Substitutions in a minibinder against myophilin

The target is myophilin isoform X2 from Nematostella vectensis, possibly a single domain of the protein.

Target sequence: MRVKTRSRAESYFASKCHYHIYACQNTLKSGVVLCKLANAIQPGAIKKINNAKMNFMMMENIENFCNFVQTKGVASQYQFVTIDLFEGKNMHQVLITLNDLKNQTEKL

Starting binder sequence: MSEELRRRFEELRERYRRAMRERARVSPNPSPAEEALSVVFWMYAKLVEKYERRGASRELVEEHVEQMEEIVRALE

Backbone model:
Amino acid sequence: MRVKTRSRAESYFASKCHYHIYACQNTLKSGVVLCKLANAIQPGAIKKINNAKMNFMMMENIENFCNFVQTKGVASQYQFVTIDLFEGKNMHQVLITLNDLKNQTEKL
Amino acid sequence: MSEELRRRFEELRERYRRAMRERARVSPNPSPAEEALSVVFWMYAKLVEKYERRGASRELVEEHVEQMEEIVRALE
Repeated sequence: MRVKTRSRAESYFASKCHYHIYACQNTLKSGVVLCKLANAIQPGAIKKINNAKMNFMMMENIENFCNFVQTKGVASQYQFVTIDLFEGKNMHQVLITLNDLKNQTEKL
Repeated sequence: MSEELRRRFEELRERYRRAMRERARVSPNPSPAEEALSVVFWMYAKLVEKYERRGASRELVEEHVEQMEEIVRALE
């Protein structure tokens, strides 16, 4: 039994697609972009945004954003939890949350 | 918003559209992570437009544009 190897072009494109998915997760992983978005929607909503890249500080940012989402009337079944984003365990739930937040802010 | 900041904002929107076209060529179905980031970009863009109409400070608008640029770089 022999495992077929991908062509060089196929391997390059597969690596590029994987990098792009990872880059999107990493951009959101620190929670900074999301916390600043919350404050853009509602000034003063999140008083502390950690800019350091320590896991605890990034997870705190995400938790603060999740709390903000709750205050905006996003129903519990549409909410994500910190590990969904931080560990990339359920990015679909993150998307659901953001879409509902978008809908809530469009009514303002 | 200053002419320079407006030009930068419009350039970011064009870079965003180009990045999304290229990603669609490579992978016709976006991942949930890519879609999540696109929703965030859209919300920032709408907030910039809202703040511009209401005469928000240059500093506030510039911060939003900086976040939009970080997002575009991740999509490129």

All structures and binding outcomes here are computed predictions, not measurements.

Round 1 makes the substitution W42E in helix 2 of the starting binder, the first template. For W42E, predicted binding to the target is higher. The tryptophan lies against target K102 and E106, whereas the glutamate forms a salt bridge with K102, and binder K46 gains one with E106. Binder Y51 also settles against target A40. This charged patch probably suits complementary charges better than a large aromatic ring. The variant becomes the template.

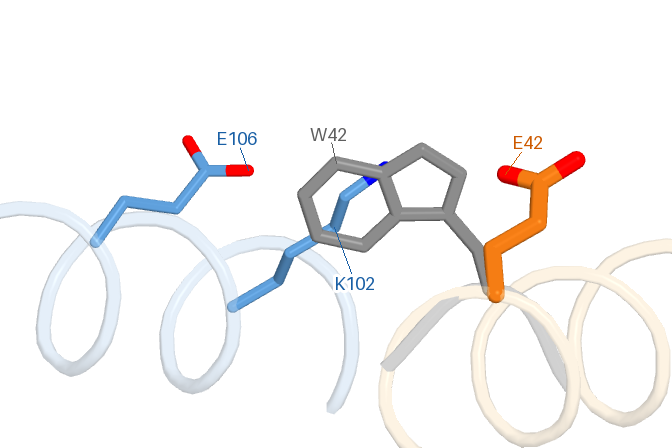
W42E beside target K102 and E106, with the old side chain in gray, the new one in orange and target residues in blue. In every panel, a dashed line is a polar contact in that particular model; the discussion ignores those that don't recur across predictions.

Round 2 tries E34I in helix 2. Judged against the template, the variant's modelled hold on the target is neither firmer nor looser. The glutamate only grazes target C24, and isoleucine packs against it. A nonpolar side chain is a reasonable partner for cysteine, but the contact seems to add little. E34 stays.

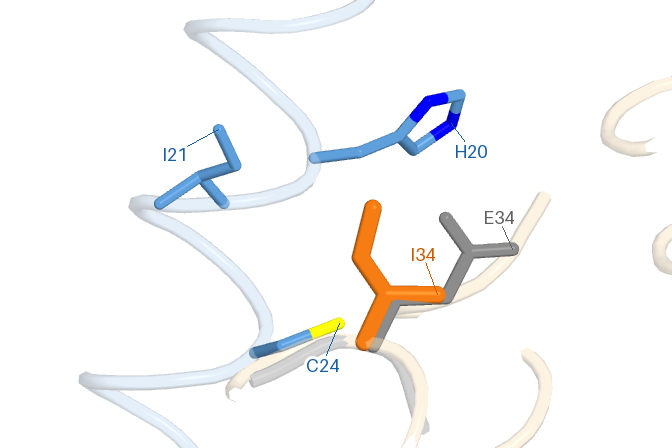
E34I with target H20, I21 and C24.

Round 3 combines V26I in helix 1 with K50R in helix 2. With both, the binder is predicted to rank alongside the template. Binder residue 26 trades target F13 for K16, while residue 50, which skims target L108 as lysine, skims T105 too as arginine. Binder L47 and Y51 lose their packing against target I41 and A40, respectively. Neither substitution is kept.

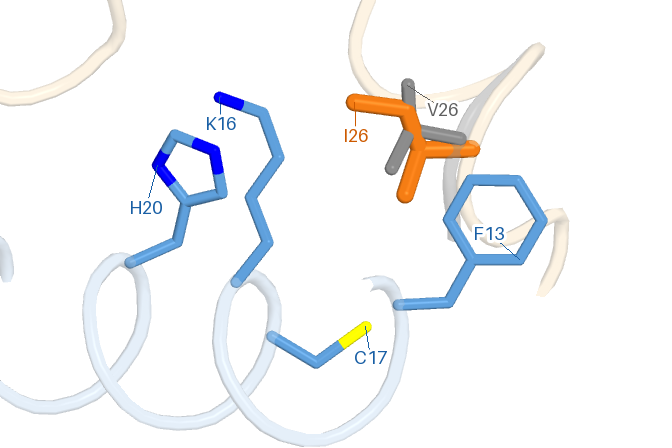
V26I with target F13, K16, C17 and H20.

Round 4 takes V26I alone. In this variant, the binder's computed hold on the target is unchanged. The longer side chain again moves from target F13 to K16, apparently exchanging one contact for another of similar worth. V26 stays.

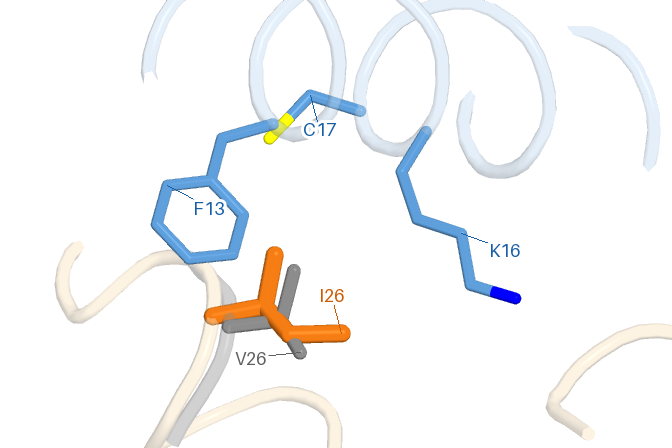
V26I with target F13, K16 and C17.

Round 5 reverses a charge in helix 2 with R54E. For R54E, expected binding is steady. Neither side chain makes a lasting contact with the target, which may be why the charge matters so little. The template keeps R54.

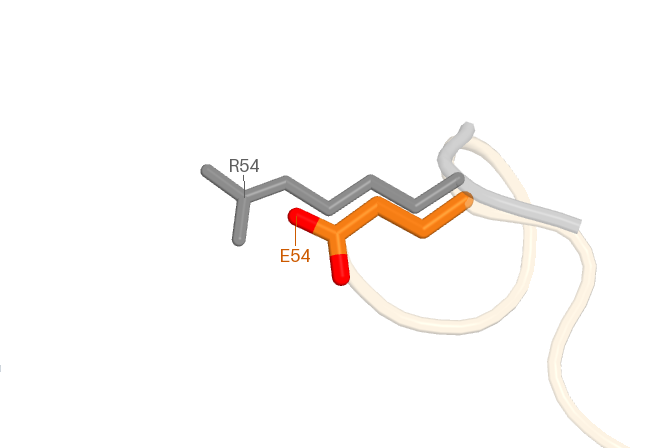
R54E, with no target residue near enough to draw.

Round 6 tries Y51S in helix 2. Compared with the template, the variant's predicted grip is no firmer and no looser. The tyrosine rests on target A40 and hydrogen-bonds to its backbone, and the much shorter serine gives up both interactions. They appear to be dispensable, though the substitution is not carried forward.

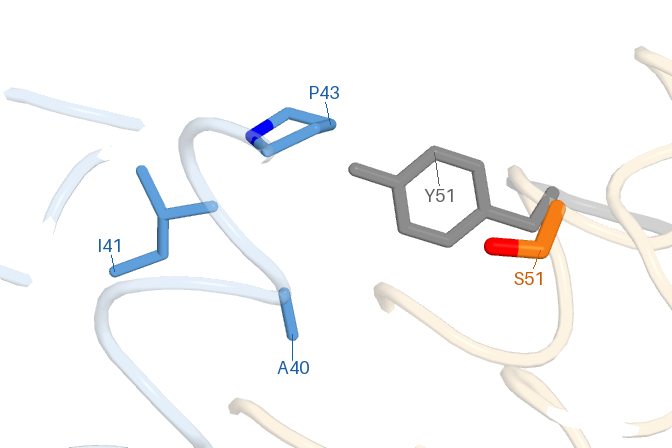
Y51S with target A40, I41 and P43.

Round 7 pairs Y44F in helix 2 with H64E in helix 3. With these substitutions, the binder is predicted to rank above the template. Y44 hydrogen-bonds to the backbone of target V33 and L37 and packs against K36 and L37. Phenylalanine lacks the hydroxyl for those bonds, but keeps the packing and extends it to target A40. Binder residue 64 lies against A40 as either histidine or glutamate. Elsewhere, binder R54 gains a hydrogen bond to the A40 backbone, Y51 lets go of A40, and V39 loses touch with target K102.

A plain aromatic ring may fit this largely nonpolar surface better, or the added negative charge may suit the neighbourhood of target K36, although E64 shows no salt bridge. Because the substitutions arrive together, neither can take the credit. Both enter the template.

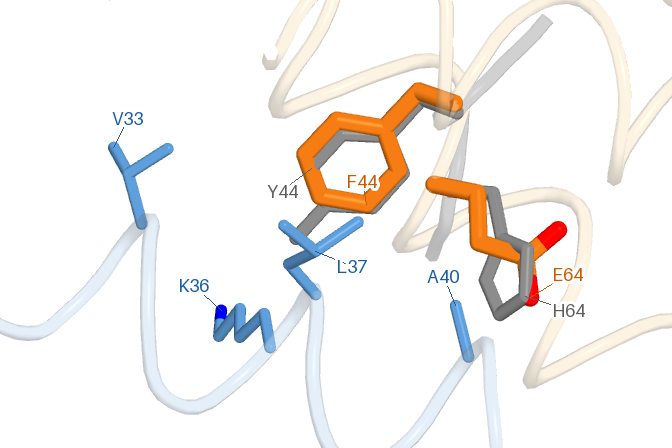
Y44F and H64E with target V33, K36, L37 and A40.

Round 8 takes K50R alone. In the K50R variant, the modelled hold on the target is unchanged. The lysine has no stable partner, while arginine reaches the backbone of L108, the target's last residue. A hydrogen bond at a chain end, probably mobile and exposed to water, may be worth little. K50 stays.

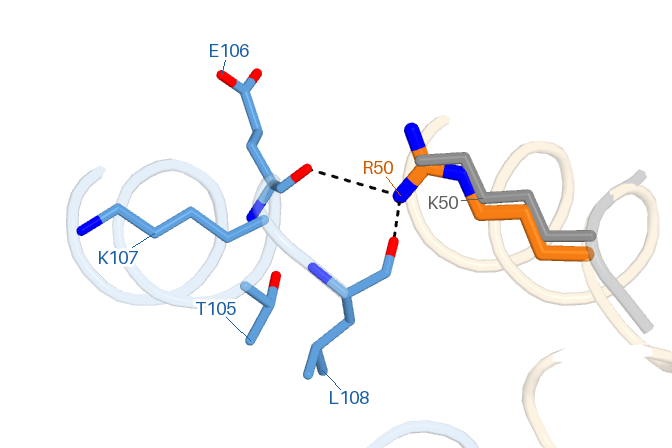
K50R with target T105, E106, K107 and L108.

Round 9 tries Q67V in helix 3. For Q67V, computed binding holds steady. Valine packs against target V33 and K36 just as glutamine does, suggesting that the amide is not needed. Binder V39 regains target K102, while I71 loses target V33. The template keeps Q67.

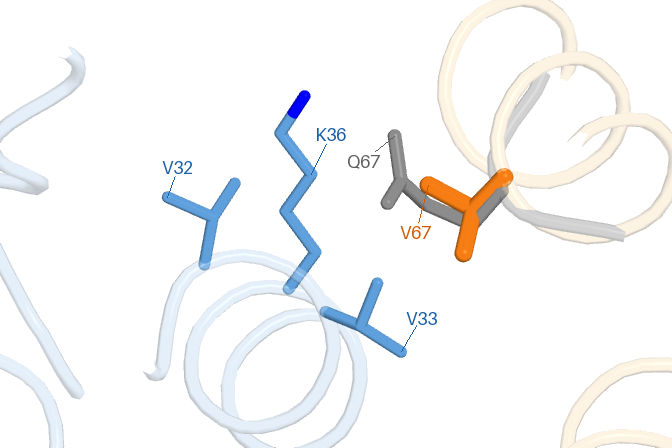
Q67V with target V32, V33 and K36.

Round 10 tries Y51H. Judged against the template, the variant's predicted hold is neither tighter nor looser. In this template the tyrosine has no lasting target contact, and histidine only brushes target A40. Binder R54 loses its hydrogen bond to A40, and V39 meets target K102 again. As with serine, position 51 seems to contribute little. Y51 stays.

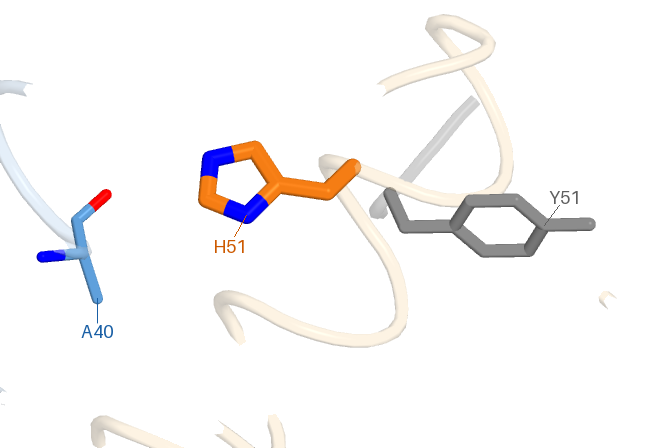
Y51H with target A40.

Round 11 makes E35L in helix 2. With E35L, the binder is expected to rank level with the template. Both side chains lie against target L95. Leucine looks the more natural partner, but the carbon stem of glutamate may already supply the useful contact. E35 stays.

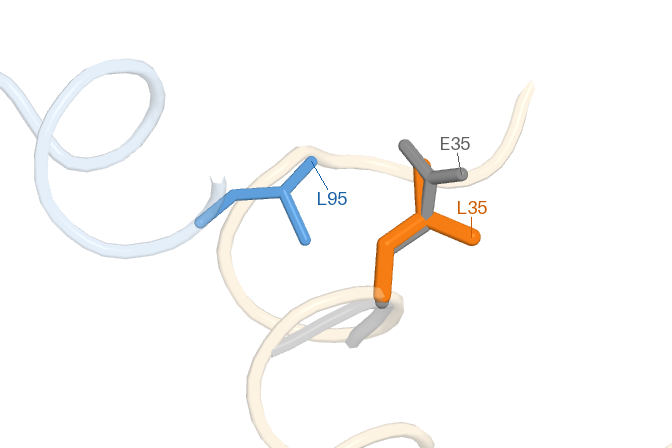
E35L with target L95.

Round 12 returns to V26I on the current template. In this variant, the computed hold on the target is the same. Isoleucine now keeps target F13 while also reaching K16, yet the broader contact brings no predicted benefit. The substitution is set aside.

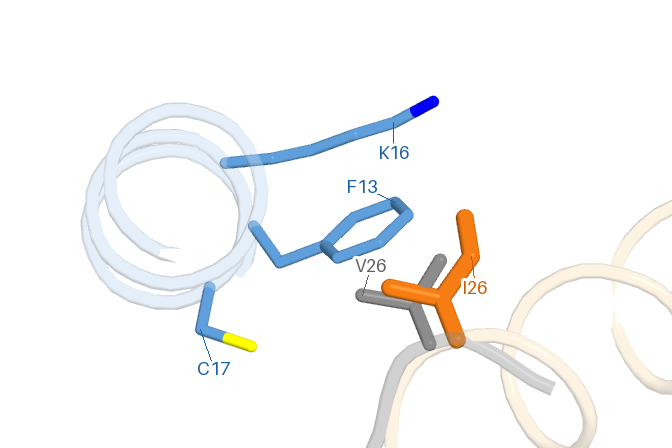
V26I with target F13, K16 and C17.

Round 13 makes L37R in the binder's helix 2. For L37R, predicted binding is lower. The leucine nestles against target C24, T27 and L28, and arginine retains only C24. Binder A33 also loses target Q25, F44 shifts from target A40 to V33, and Y51 replaces R54 in bonding to the A40 backbone. The likely cause is that a long, charged side chain cannot fill this mostly nonpolar site and finds no acidic partner there. The template keeps its leucine.

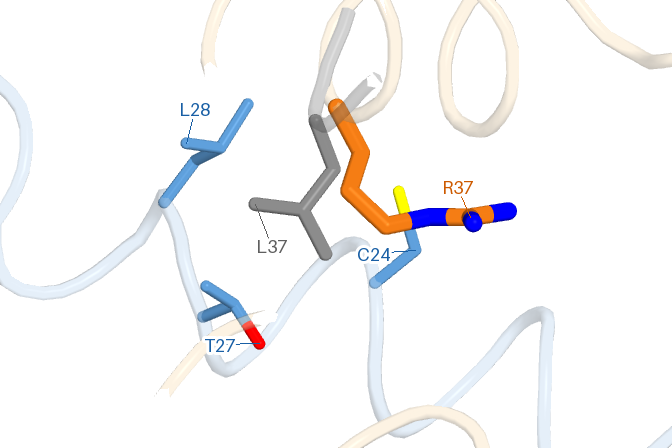
Binder L37R with target C24, T27 and L28.

Round 14 tries E34V. Set against the template, the variant's modelled grip is neither firmer nor looser. Valine turns a glancing contact with target C24 into packing, and binder V39 picks up target K102. Together with the isoleucine result, this suggests that a nonpolar residue here is tolerated without being rewarded. E34 stays.

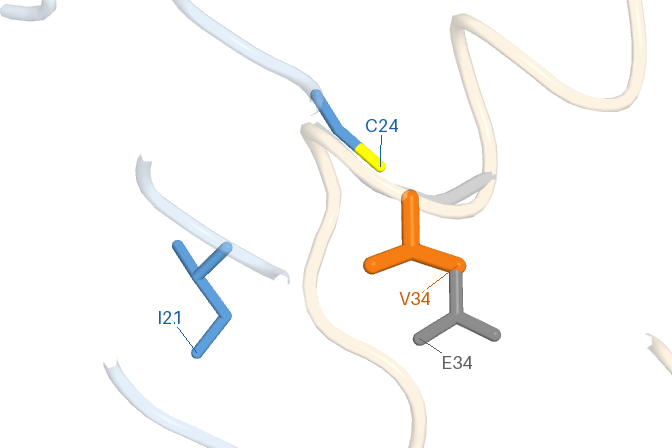
E34V with target I21 and C24.

Round 15 combines A74V in helix 3 with E76Q at the binder's C terminus. With the pair, the binder is predicted to rank alongside the template. Valine keeps the alanine's contacts with target A23 and T27 and adds C24. Glutamine drops the glutamate's faint contact with target K16 and H20, and binder I71 loses target V33. The effects may be small or may cancel. Neither substitution is kept.

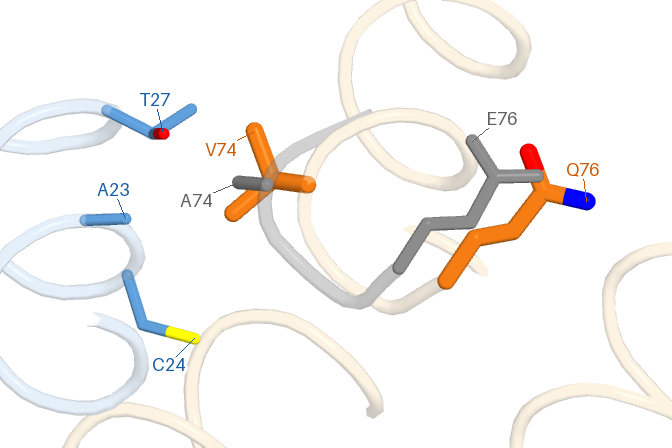
A74V and E76Q, with target A23, C24 and T27.

Round 16 tries R54L. In the R54L variant, the expected hold on the target is unchanged. Leucine cannot make the arginine's hydrogen bond to the backbone of target A40, but binder Y51 takes over that bond and packs against A40. The two binder residues seem able to stand in for each other. R54 stays.

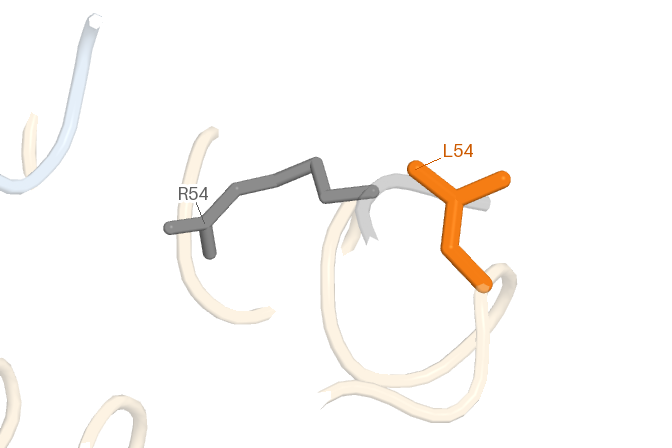
R54L, with the old binder overlaid on the new pose and no target residue near enough to draw.

Round 17 pairs E22D in helix 1 with E70I in helix 3. For this pair, predicted binding is steady. Binder residue 22 has no stable target contact in either form, and residue 70 only grazes target T27 and V33 in both. Binder Y51 again replaces R54 at target A40, and V39 regains target K102. Both substituted positions probably lie too far out to matter much, and the template is left as it is.

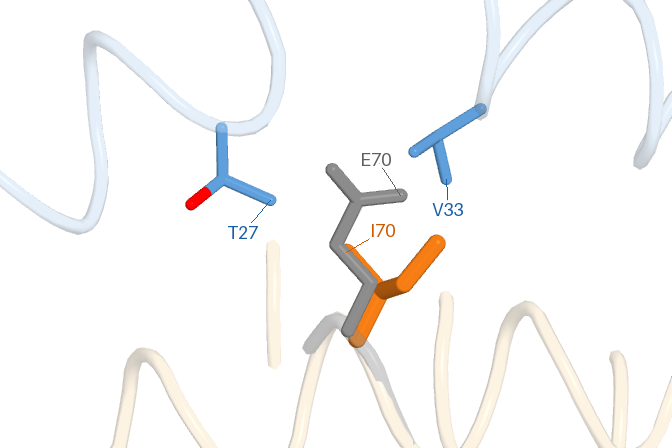
E70I with target T27 and V33.

Round 18 shortens a helix 3 side chain with L60V. Judged against the template, the variant's computed hold is no firmer or looser. The leucine touches P43 in a target loop, and valine falls short of it. Binder F44 loses target A40, while V39 gains target K102. The loop contact appears expendable, and the substitution is not adopted.

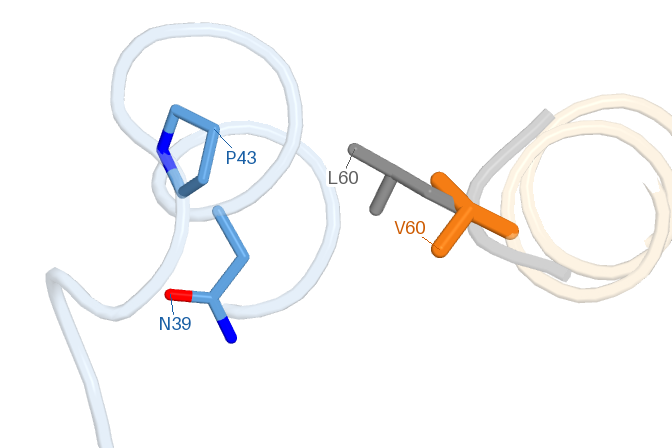
L60V with target N39 and P43.

The best design overall is the template from round 7, carrying W42E, Y44F and H64E. It is predicted to bind better than the starting design, and its interface is modelled with confidence.

Final binder sequence: MSEELRRRFEELRERYRRAMRERARVSPNPSPAEEALSVVFEMFAKLVEKYERRGASRELVEEEVEQMEEIVRALE

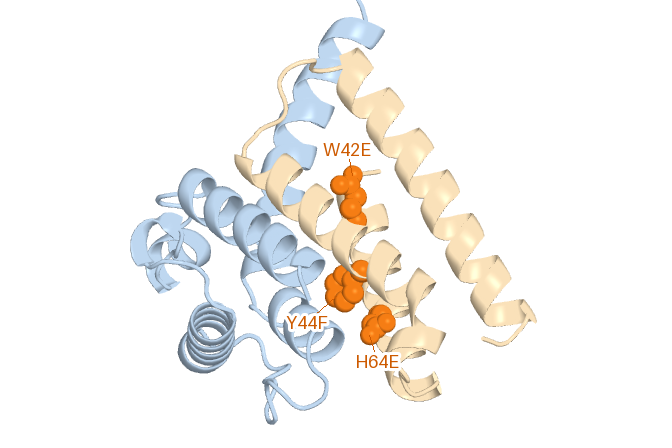
The final complex, with the target in pale blue, the binder in pale orange and side chains that differ from the start as orange spheres.

The predictions favor a binder that lays a mostly nonpolar helix 2 across the target's helices. Binder L37 against target C24, T27 and L28 is the clearest case, where leucine is preferred and arginine is to be avoided. Binder P32, A33, A36, V39, V40 and M43 together cover a surface that includes target L37, M91, L95, L98 and L101. Binder L47 meets target A40 and I41, and R23 hydrogen-bonds to target H20. These positions are never varied, so their importance is inferred from contacts alone.

Beside target K102 and E106, the predictions favor glutamate over tryptophan at binder position 42. Around target K36, L37 and A40, they favor binder F44 and E64 as a pair. They give little reason to add nonpolar bulk or character at binder positions 26, 34, 35, 67, 70 or 74, to pursue backbone hydrogen bonds from 50, 51 or 54, or to insist on the loop contact at 60. What this target appears to want is a well-fitted nonpolar centre with complementary charge at its edge.